# Replacements in a nanobody against a TfoX/Sxy family protein

The target is a TfoX/Sxy family protein from Xanthomonadaceae: MSADLIGHLRDLFAPMGTLTARAMFGGHGLYLDGLLVGVFIEDALYLKVDAHTQPDFEAAGCAPYVYGLTDKPLTMSYWSVPEDAMDSPQAMQPWARRAIEAALRKPVKKPAARKPRGRTR

The starting nanobody, numbered sequentially along its chain, is: QLQLVESGGGLVQPGGSLRLSCEASGFIFGLSRMAWYRQAPGKQRELVAFIAIDSRPKYADSVKGRFTISRDNAKNTVYLQMNSLRPEDTAIYYCAKIRQGGPENDVSYWGKGTPVTVSS

Predicted complex (target, then binder):
């Protein structure tokens, strides 16, 4: 991922934390303060969504990222954002917050002695 | 407020050149795919050139080798260098922002357009 691209993504998410990117299949995973909140793939941003937040993304006309060209397409728990969310950090905030909440609700694979952080319900 | 402001159009003789500019504001330009479209009188609007976030271009067959799309993310500007102009290039040229997450032909916002006339 180019320095210019990551810089723009950092600016978009700046109110929510420090964004980093790591290579993933066909794209990059996006981490806010170490928490995986989205992916940037095929020139588009997708945010982490779960059953609690999915209705908000659907109501806004968003769609899940779909892998595969087969009869059994694989959908990931990452959804597009509303077009206006890409316009500014302020417009992105409610969607980034939903992605953080969804990511925090996801079980951490094989955590040793860690408990979920319960700062916000 | 989202804006796309085209400039650089005008009257030119066949074989001449023009450079169109489109200044963008109200969104993070470096995160957007961009395109130039054109519409001749009585015709549908058609793709001329597309540019990805990494500056990789695509062109309509009718303009390949004559037109060059480019972008300057520091200036929030996309350009169309038009060389070897022909009368059939006469049209209103539109800057377009491509919808995030959509196909390359899914325009989310159009500029007002800049007219180009190629006539002897």
């Amino acid at each position: 991922m180019s320095a210019d691209l990551i810089g723009h993504l950092r600016d978009l998410f700046a109110p929510m934390g420090t964004l980093t990117a790591r290579a993933m299949f066909g794209g990059h995973g996006l981490y806010l303060d170490g928490l995986l909140v989205g992916v940037f793939i095929e020139d588009a941003l997708y945010l982490k969504v779960d059953a609690h937040t999915q209705p908000d993304f659907e109501a806004a006309g968003c769609a899940p990222y779909v892998y595969g060209l087969t009869d059994k397409p694989l959908t990931m728990s990452y959804w597009s954002v509303p077009e206006d969310a890409m316009d500014s950090p302020q417009a992105m905030q409610p969607w980034a917050r939903r992605a953080i909440e969804a990511a925090l609700r996801k079980p951490v694979k094989k955590p040793a002695a860690r408990k979920p952080r319960g700062r916000t319900r | 407020q989202l804006q796309l402001v085209e400039s650089g159009g005008g009257l030119v003789q066949p074989g001449g050149s023009l450079r169109l500019s489109c200044e963008a504001s109200g969104f993070i330009f470096g995160l957007s795919r961009m395109a130039w479209y054109r519409q001749a009188p009585g015709k549908q609007r058609e793709l001329v050139a597309f540019i990805a976030i990494d500056s990789r271009p695509k062109y309509a067959d009718s303009v390949k080798g004559r037109f060059t799309i480019s972008r300057d993310n520091a200036k929030n500007t996309v350009y169309l260098q038009m060389n070897s102009l022909r009368p059939e290039d006469t049209a209103i040229y539109y800057c377009a922002k491509i919808r995030q997450g959509g196909p390359e032909n899914d325009v989310s916002y159009w500029g007002k357009g800049t007219p180009v006339t190629v006539s002897s």

All structures and effects on binding here are computed predictions, not measurements.

## L31→F, I53→G and P57→I

What do these replacements do to the starting nanobody?

Predicted affinity falls. L31 in CDR1 originally nestles against target H8, L9, L12 and M86, while I53 in CDR2 meets target D43 and P57 has no steady partner. The mutant cannot be placed reliably, and no single replacement can be blamed.

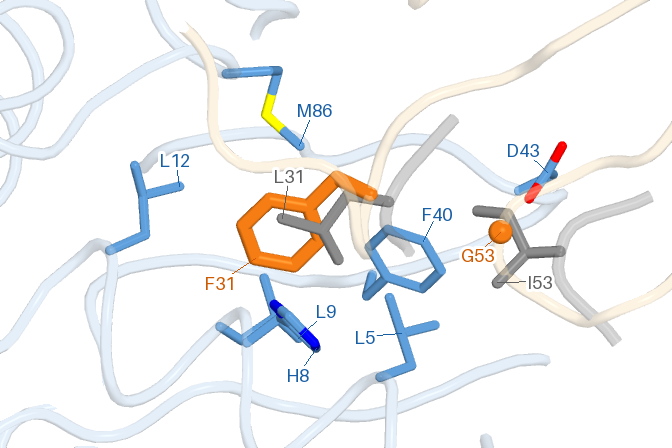
L31→F and I53→G near target H8, L9, D43 and M86, with old side chains gray, new ones orange and target residues blue. Each close-up shows one of several predicted models, with close polar atoms joined by dashes; the description keeps to bonds found in a majority of the models.

## Q100→I

Can isoleucine stand in for this CDR3 glutamine?

The mutant is a poorer predicted binder. Q100 lies against target A44, L45 and M86 and hydrogen-bonds to the L45 backbone. Isoleucine's side chain cannot make that bond, which may explain why no dependable pose emerges.

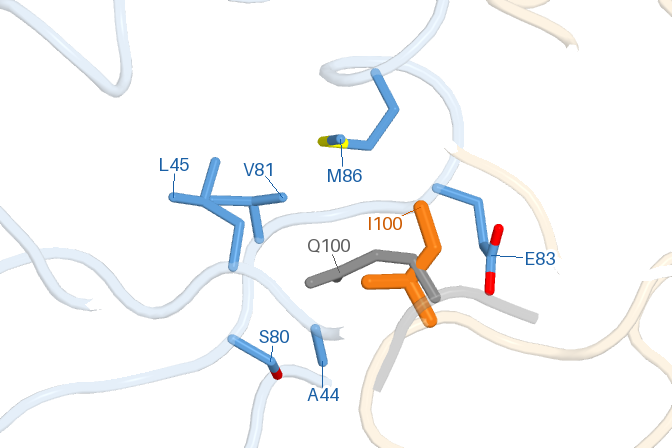
Q100→I beside target A44, L45, E83 and M86.

## F27→R, G30→N and I98→D

How do more polar side chains fare here?

Predicted binding is reduced. F27 rests on target D87, G30 grazes target L5 and H8, and I98 brushes target E83. The mutant's placement is uncertain, so its contacts offer no explanation.

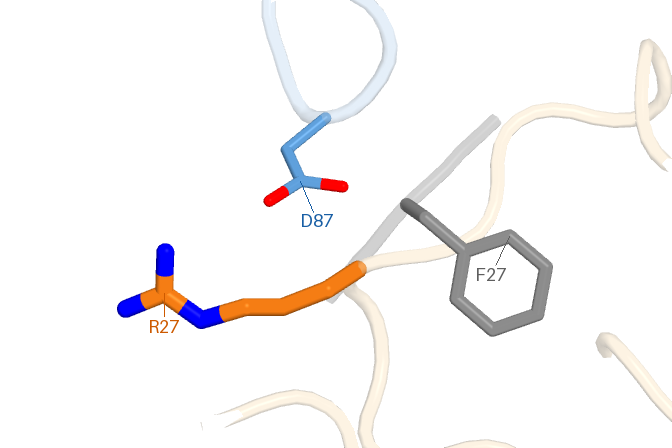
F27→R beside target D87.

## I28→L, G30→Y and K97→E

What if a charge reversal accompanies two CDR1 replacements?

The mutant is predicted to bind more weakly, with no clear pose. I28 normally contacts target H8 and L12, and K97 forms a salt bridge with target E83. Glutamate could repel that acid, though its effect is not isolated.

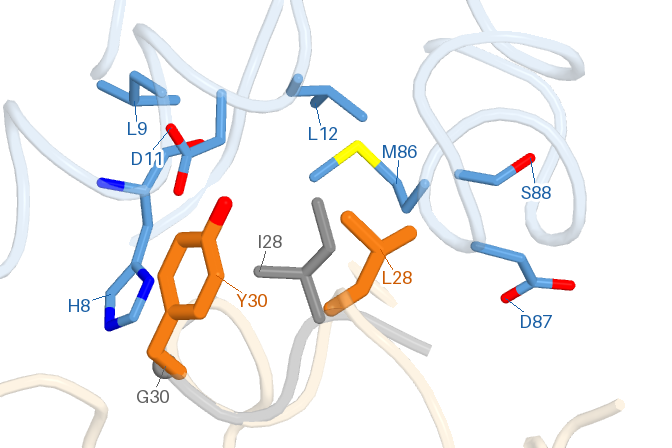
I28→L and G30→Y, overlaid on the earlier pose, near target H8, L12 and D87.

## I28→Y, L31→I and Q100→Y

How does the interface take two tyrosines and an isoleucine?

Modelled affinity drops. I28 and L31 lean on the target helix bearing H8 and L12, and Q100 bonds to the target backbone. Altered shapes may fit these sites poorly, but the new contacts are unresolved.

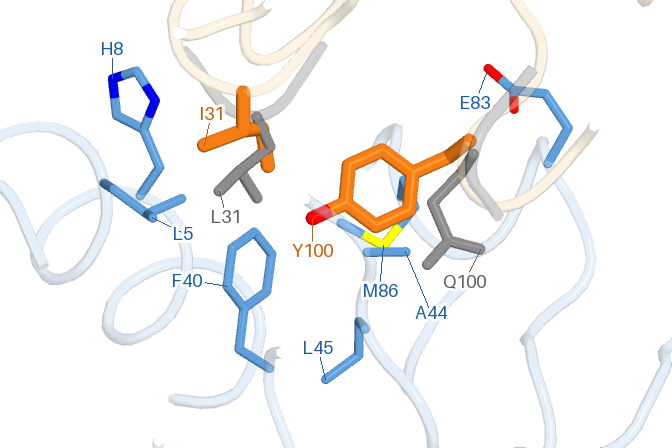
Q100→Y and L31→I among target H8, A44, L45 and M86.

## G30→H, K97→Y and S108→Y

What happens with rings at these positions?

The result is a poorer predicted binder. Target E83 is held by a salt bridge from K97 and a hydrogen bond from S108. Disturbing this grip is a plausible cause, although without a reliable pose H30 remains a suspect too.

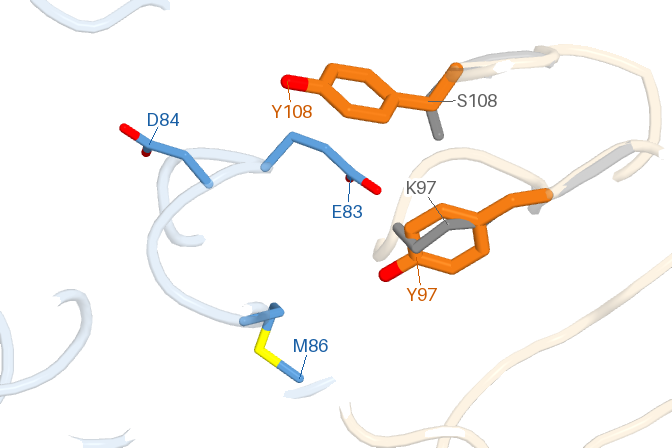
S108→Y and K97→Y, overlaid on the earlier pose, near target E83, D84 and M86.

## G26→R, L31→Q and G101→S

What comes of replacing a leucine and two glycines?

Predicted affinity falls. G26 only skims target D87, and G101 target A44 and Y46, whereas L31 occupies a largely hydrophobic patch. Polar glutamine may suit that patch badly, but the mutant has no settled position to confirm it.

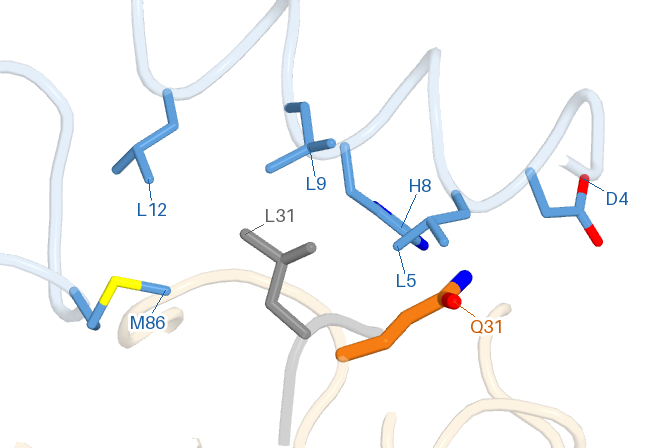
L31→Q, overlaid on the earlier pose, near target H8, L9, L12 and M86.

## I28→K

Does a charge at position 28 matter?

Predicted binding is essentially unchanged. Isoleucine contacts target H8 and L12, while lysine lies against target D87 instead, perhaps an even trade. The starting nanobody remains the working design.

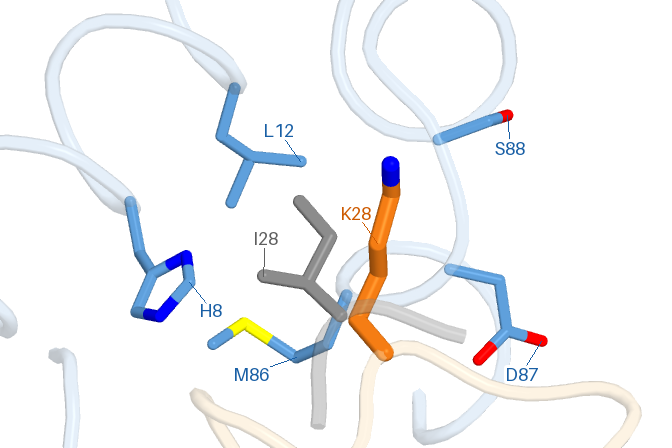
I28→K with target H8, L12 and D87.

## R99→K and Q100→N

What do two conservative CDR3 replacements do?

Predicted affinity rises sharply, and both enter the working design. K99 settles against target E83, which R99 only brushed. N100 keeps glutamine's hydrogen bond to the target L45 backbone, its own backbone bond to target E83, and contact with target A44 and M86. K97 also gains a salt bridge with target D87.

The shorter amide may let the loop sit closer to these acids while preserving its bonds, but neither replacement is tested alone.

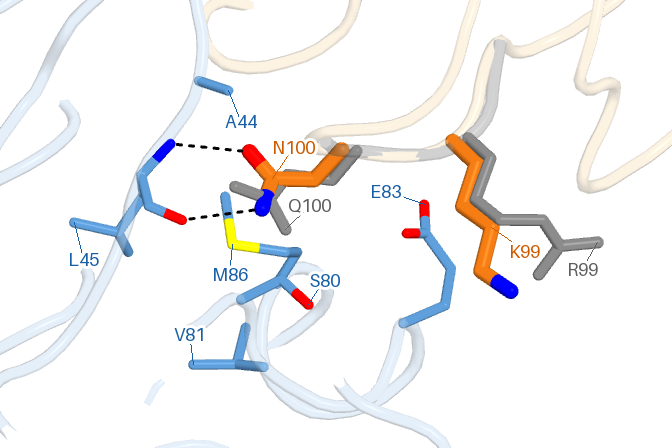
Q100→N and R99→K near target A44, L45, E83 and M86.

## F27→L

How does leucine compare with phenylalanine in CDR1?

The mutant is predicted to bind more tightly and becomes the working design. L27 still rests on target D87. Elsewhere, I53 gains contact with target F40 and L31 loses target M86, suggesting that the smaller side chain lets the nanobody reseat itself.

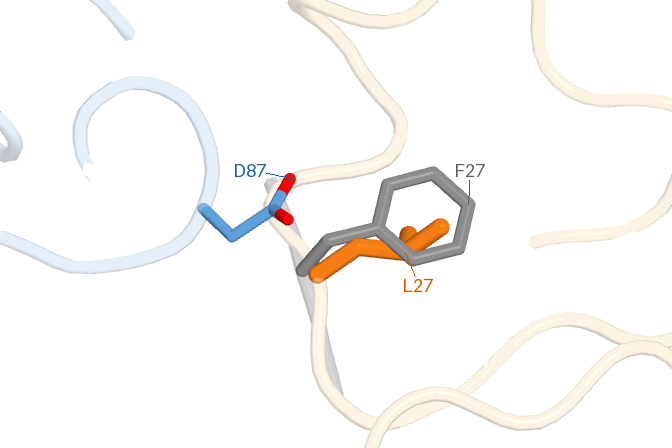
F27→L beside target D87.

## I53→N

What does a polar side chain do at this CDR2 position?

Predicted binding is reduced. N53 still touches target F40 and D43, and L31 regains target M86, but the hydrogen bond from residue 53's backbone to D43 disappears. Isoleucine is probably the better partner for the nonpolar F40 ring.

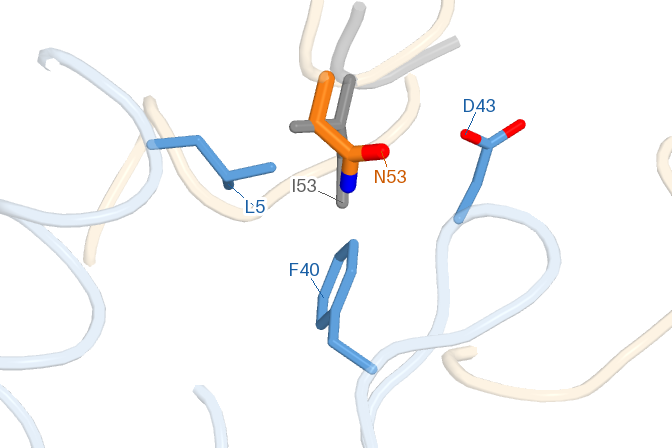
I53→N near target L5, F40 and D43.

## R33→W

Can tryptophan take this CDR1 arginine's place?

Predicted affinity falls steeply. R33 lies against target D43, while the mutant finds no convincing pose. A flexible, positive side chain likely suits that acid better than a bulky neutral ring.

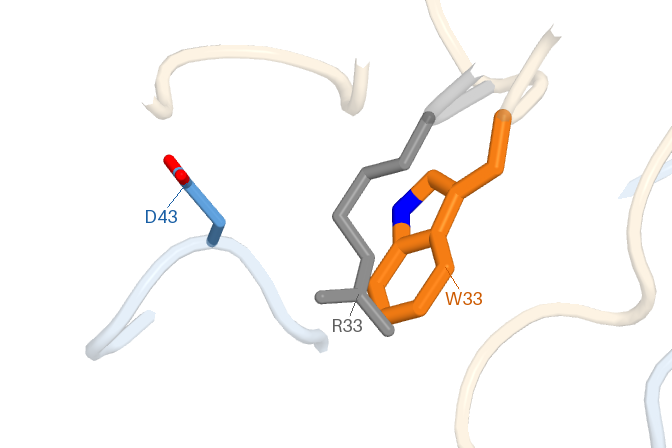
R33→W beside target D43.

## L27→Y and K97→Y

What follows from tyrosines at both positions?

This is a far poorer predicted binder, with no reliable placement. L27 touches target D87, and K97 forms salt bridges with target E83 and D87. Tyrosine cannot supply those bridges, though renewed bulk at 27 may also contribute.

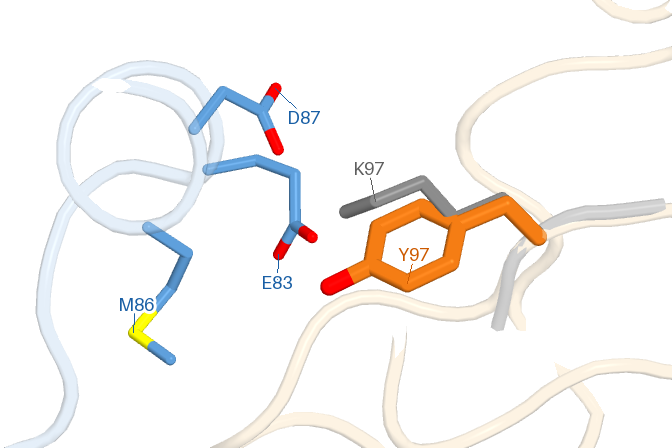
K97→Y, overlaid on the earlier pose, near target E83, M86 and D87.

## K99→Y and N100→W

How does CDR3 respond to neighboring aromatics?

The mutant is predicted to bind much more weakly. It gives up the positive charge beside target E83 and the amide that bonds to target L45. The rings may also crowd the site, but their positions are uncertain.

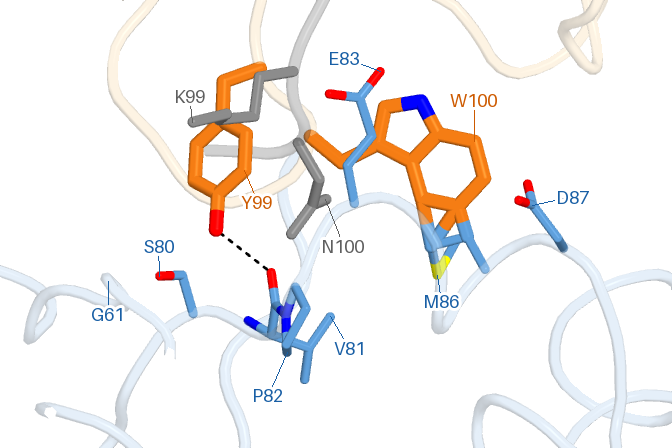
N100→W and K99→Y near target V81, E83 and M86.

## G30→R, S32→H and A52→S

What happens when three small residues grow?

Predicted binding is improved, and all three join the working design. Where glycine made only glancing contact, R30 lies along target D4, L5 and H8, forming a salt bridge with D4 and a hydrogen bond to target S2. H32 hydrogen-bonds to target D87, whereas serine had no steady partner. S52, like alanine, merely grazes target D43.

I28 gains a backbone bond to target D87, L31 regains target M86, and I53 reaches target L5. In exchange, I28 and L31 leave target L12, and I53 loses its backbone bond to target D43. The new polar contacts plausibly outweigh these losses, though credit cannot be divided among the replacements.

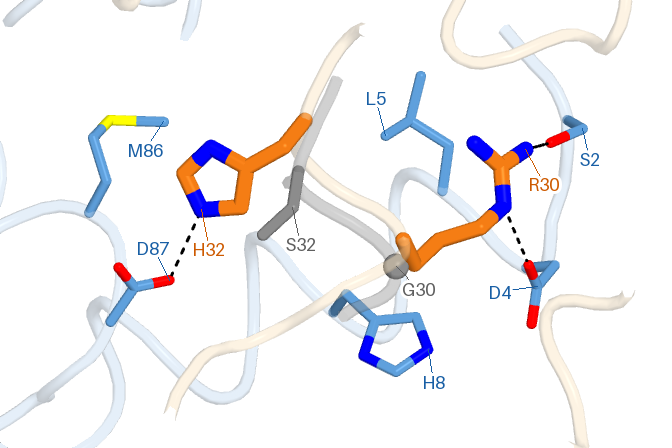
G30→R and S32→H with target S2, D4, H8 and D87.

## L27→R, S52→I and N100→D

What do two new charges and a larger residue 52 bring?

Modelled affinity drops greatly, and the pose becomes uncertain. L27 and S52 touch the target only lightly at this stage, while N100 bonds to the target L45 backbone. Aspartate lacks asparagine's side-chain hydrogen-bond donor and adds negative charge near target E83, making it a likely but unproven cause.

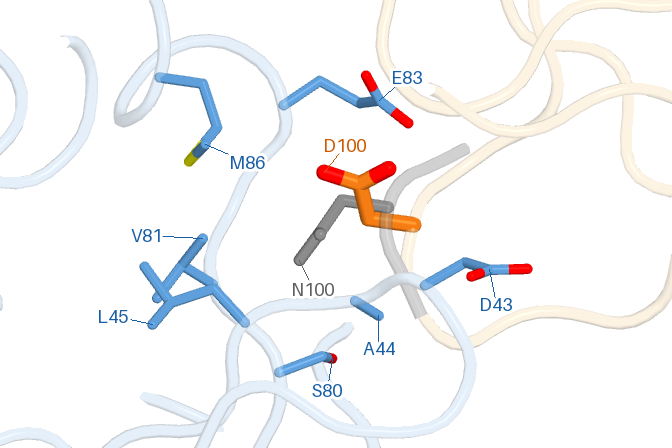
N100→D near target D43, L45, E83 and M86.

## The resulting design

Which design comes out best overall?

It carries F27→L, G30→R, S32→H, A52→S, R99→K and Q100→N. It is a far better predicted binder than the starting nanobody, and its interface is modelled with confidence.

Its sequence is: QLQLVESGGGLVQPGGSLRLSCEASGLIFRLHRMAWYRQAPGKQRELVAFISIDSRPKYADSVKGRFTISRDNAKNTVYLQMNSLRPEDTAIYYCAKIKNGGPENDVSYWGKGTPVTVSS

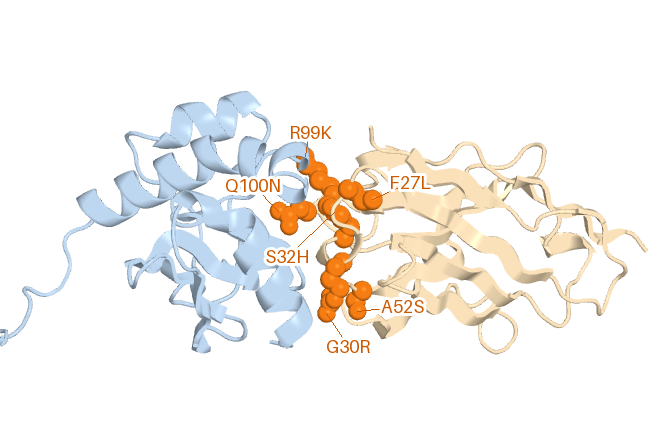
The whole final complex, with the target pale blue, the binder pale orange and side chains that differ from the start as orange spheres.

## What does this target want from a binder?

The predictions favor positive and hydrogen-bonding side chains facing the target's acids. Binder K97, K99 and S108 surround target E83, R33 meets target D43, R30 pairs with target D4, and H32 bonds to target D87. At binder position 100, they favor an amide that reaches the target L45 backbone, with asparagine alongside K99 doing best.

Aliphatic side chains supply the rest: L31 against target H8, L9 and M86, and I53 against target L5 and F40. Leucine is preferred to phenylalanine at binder position 27, while position 28 accepts isoleucine or lysine in the starting design.

The clearest things to avoid are isoleucine at 100, asparagine at 53 and tryptophan at 33, each of which lowers predicted affinity alone. Removing the charge at 97, replacing L31, or putting an aromatic or acid at 100 also looks unfavorable, though that evidence comes only from combined replacements.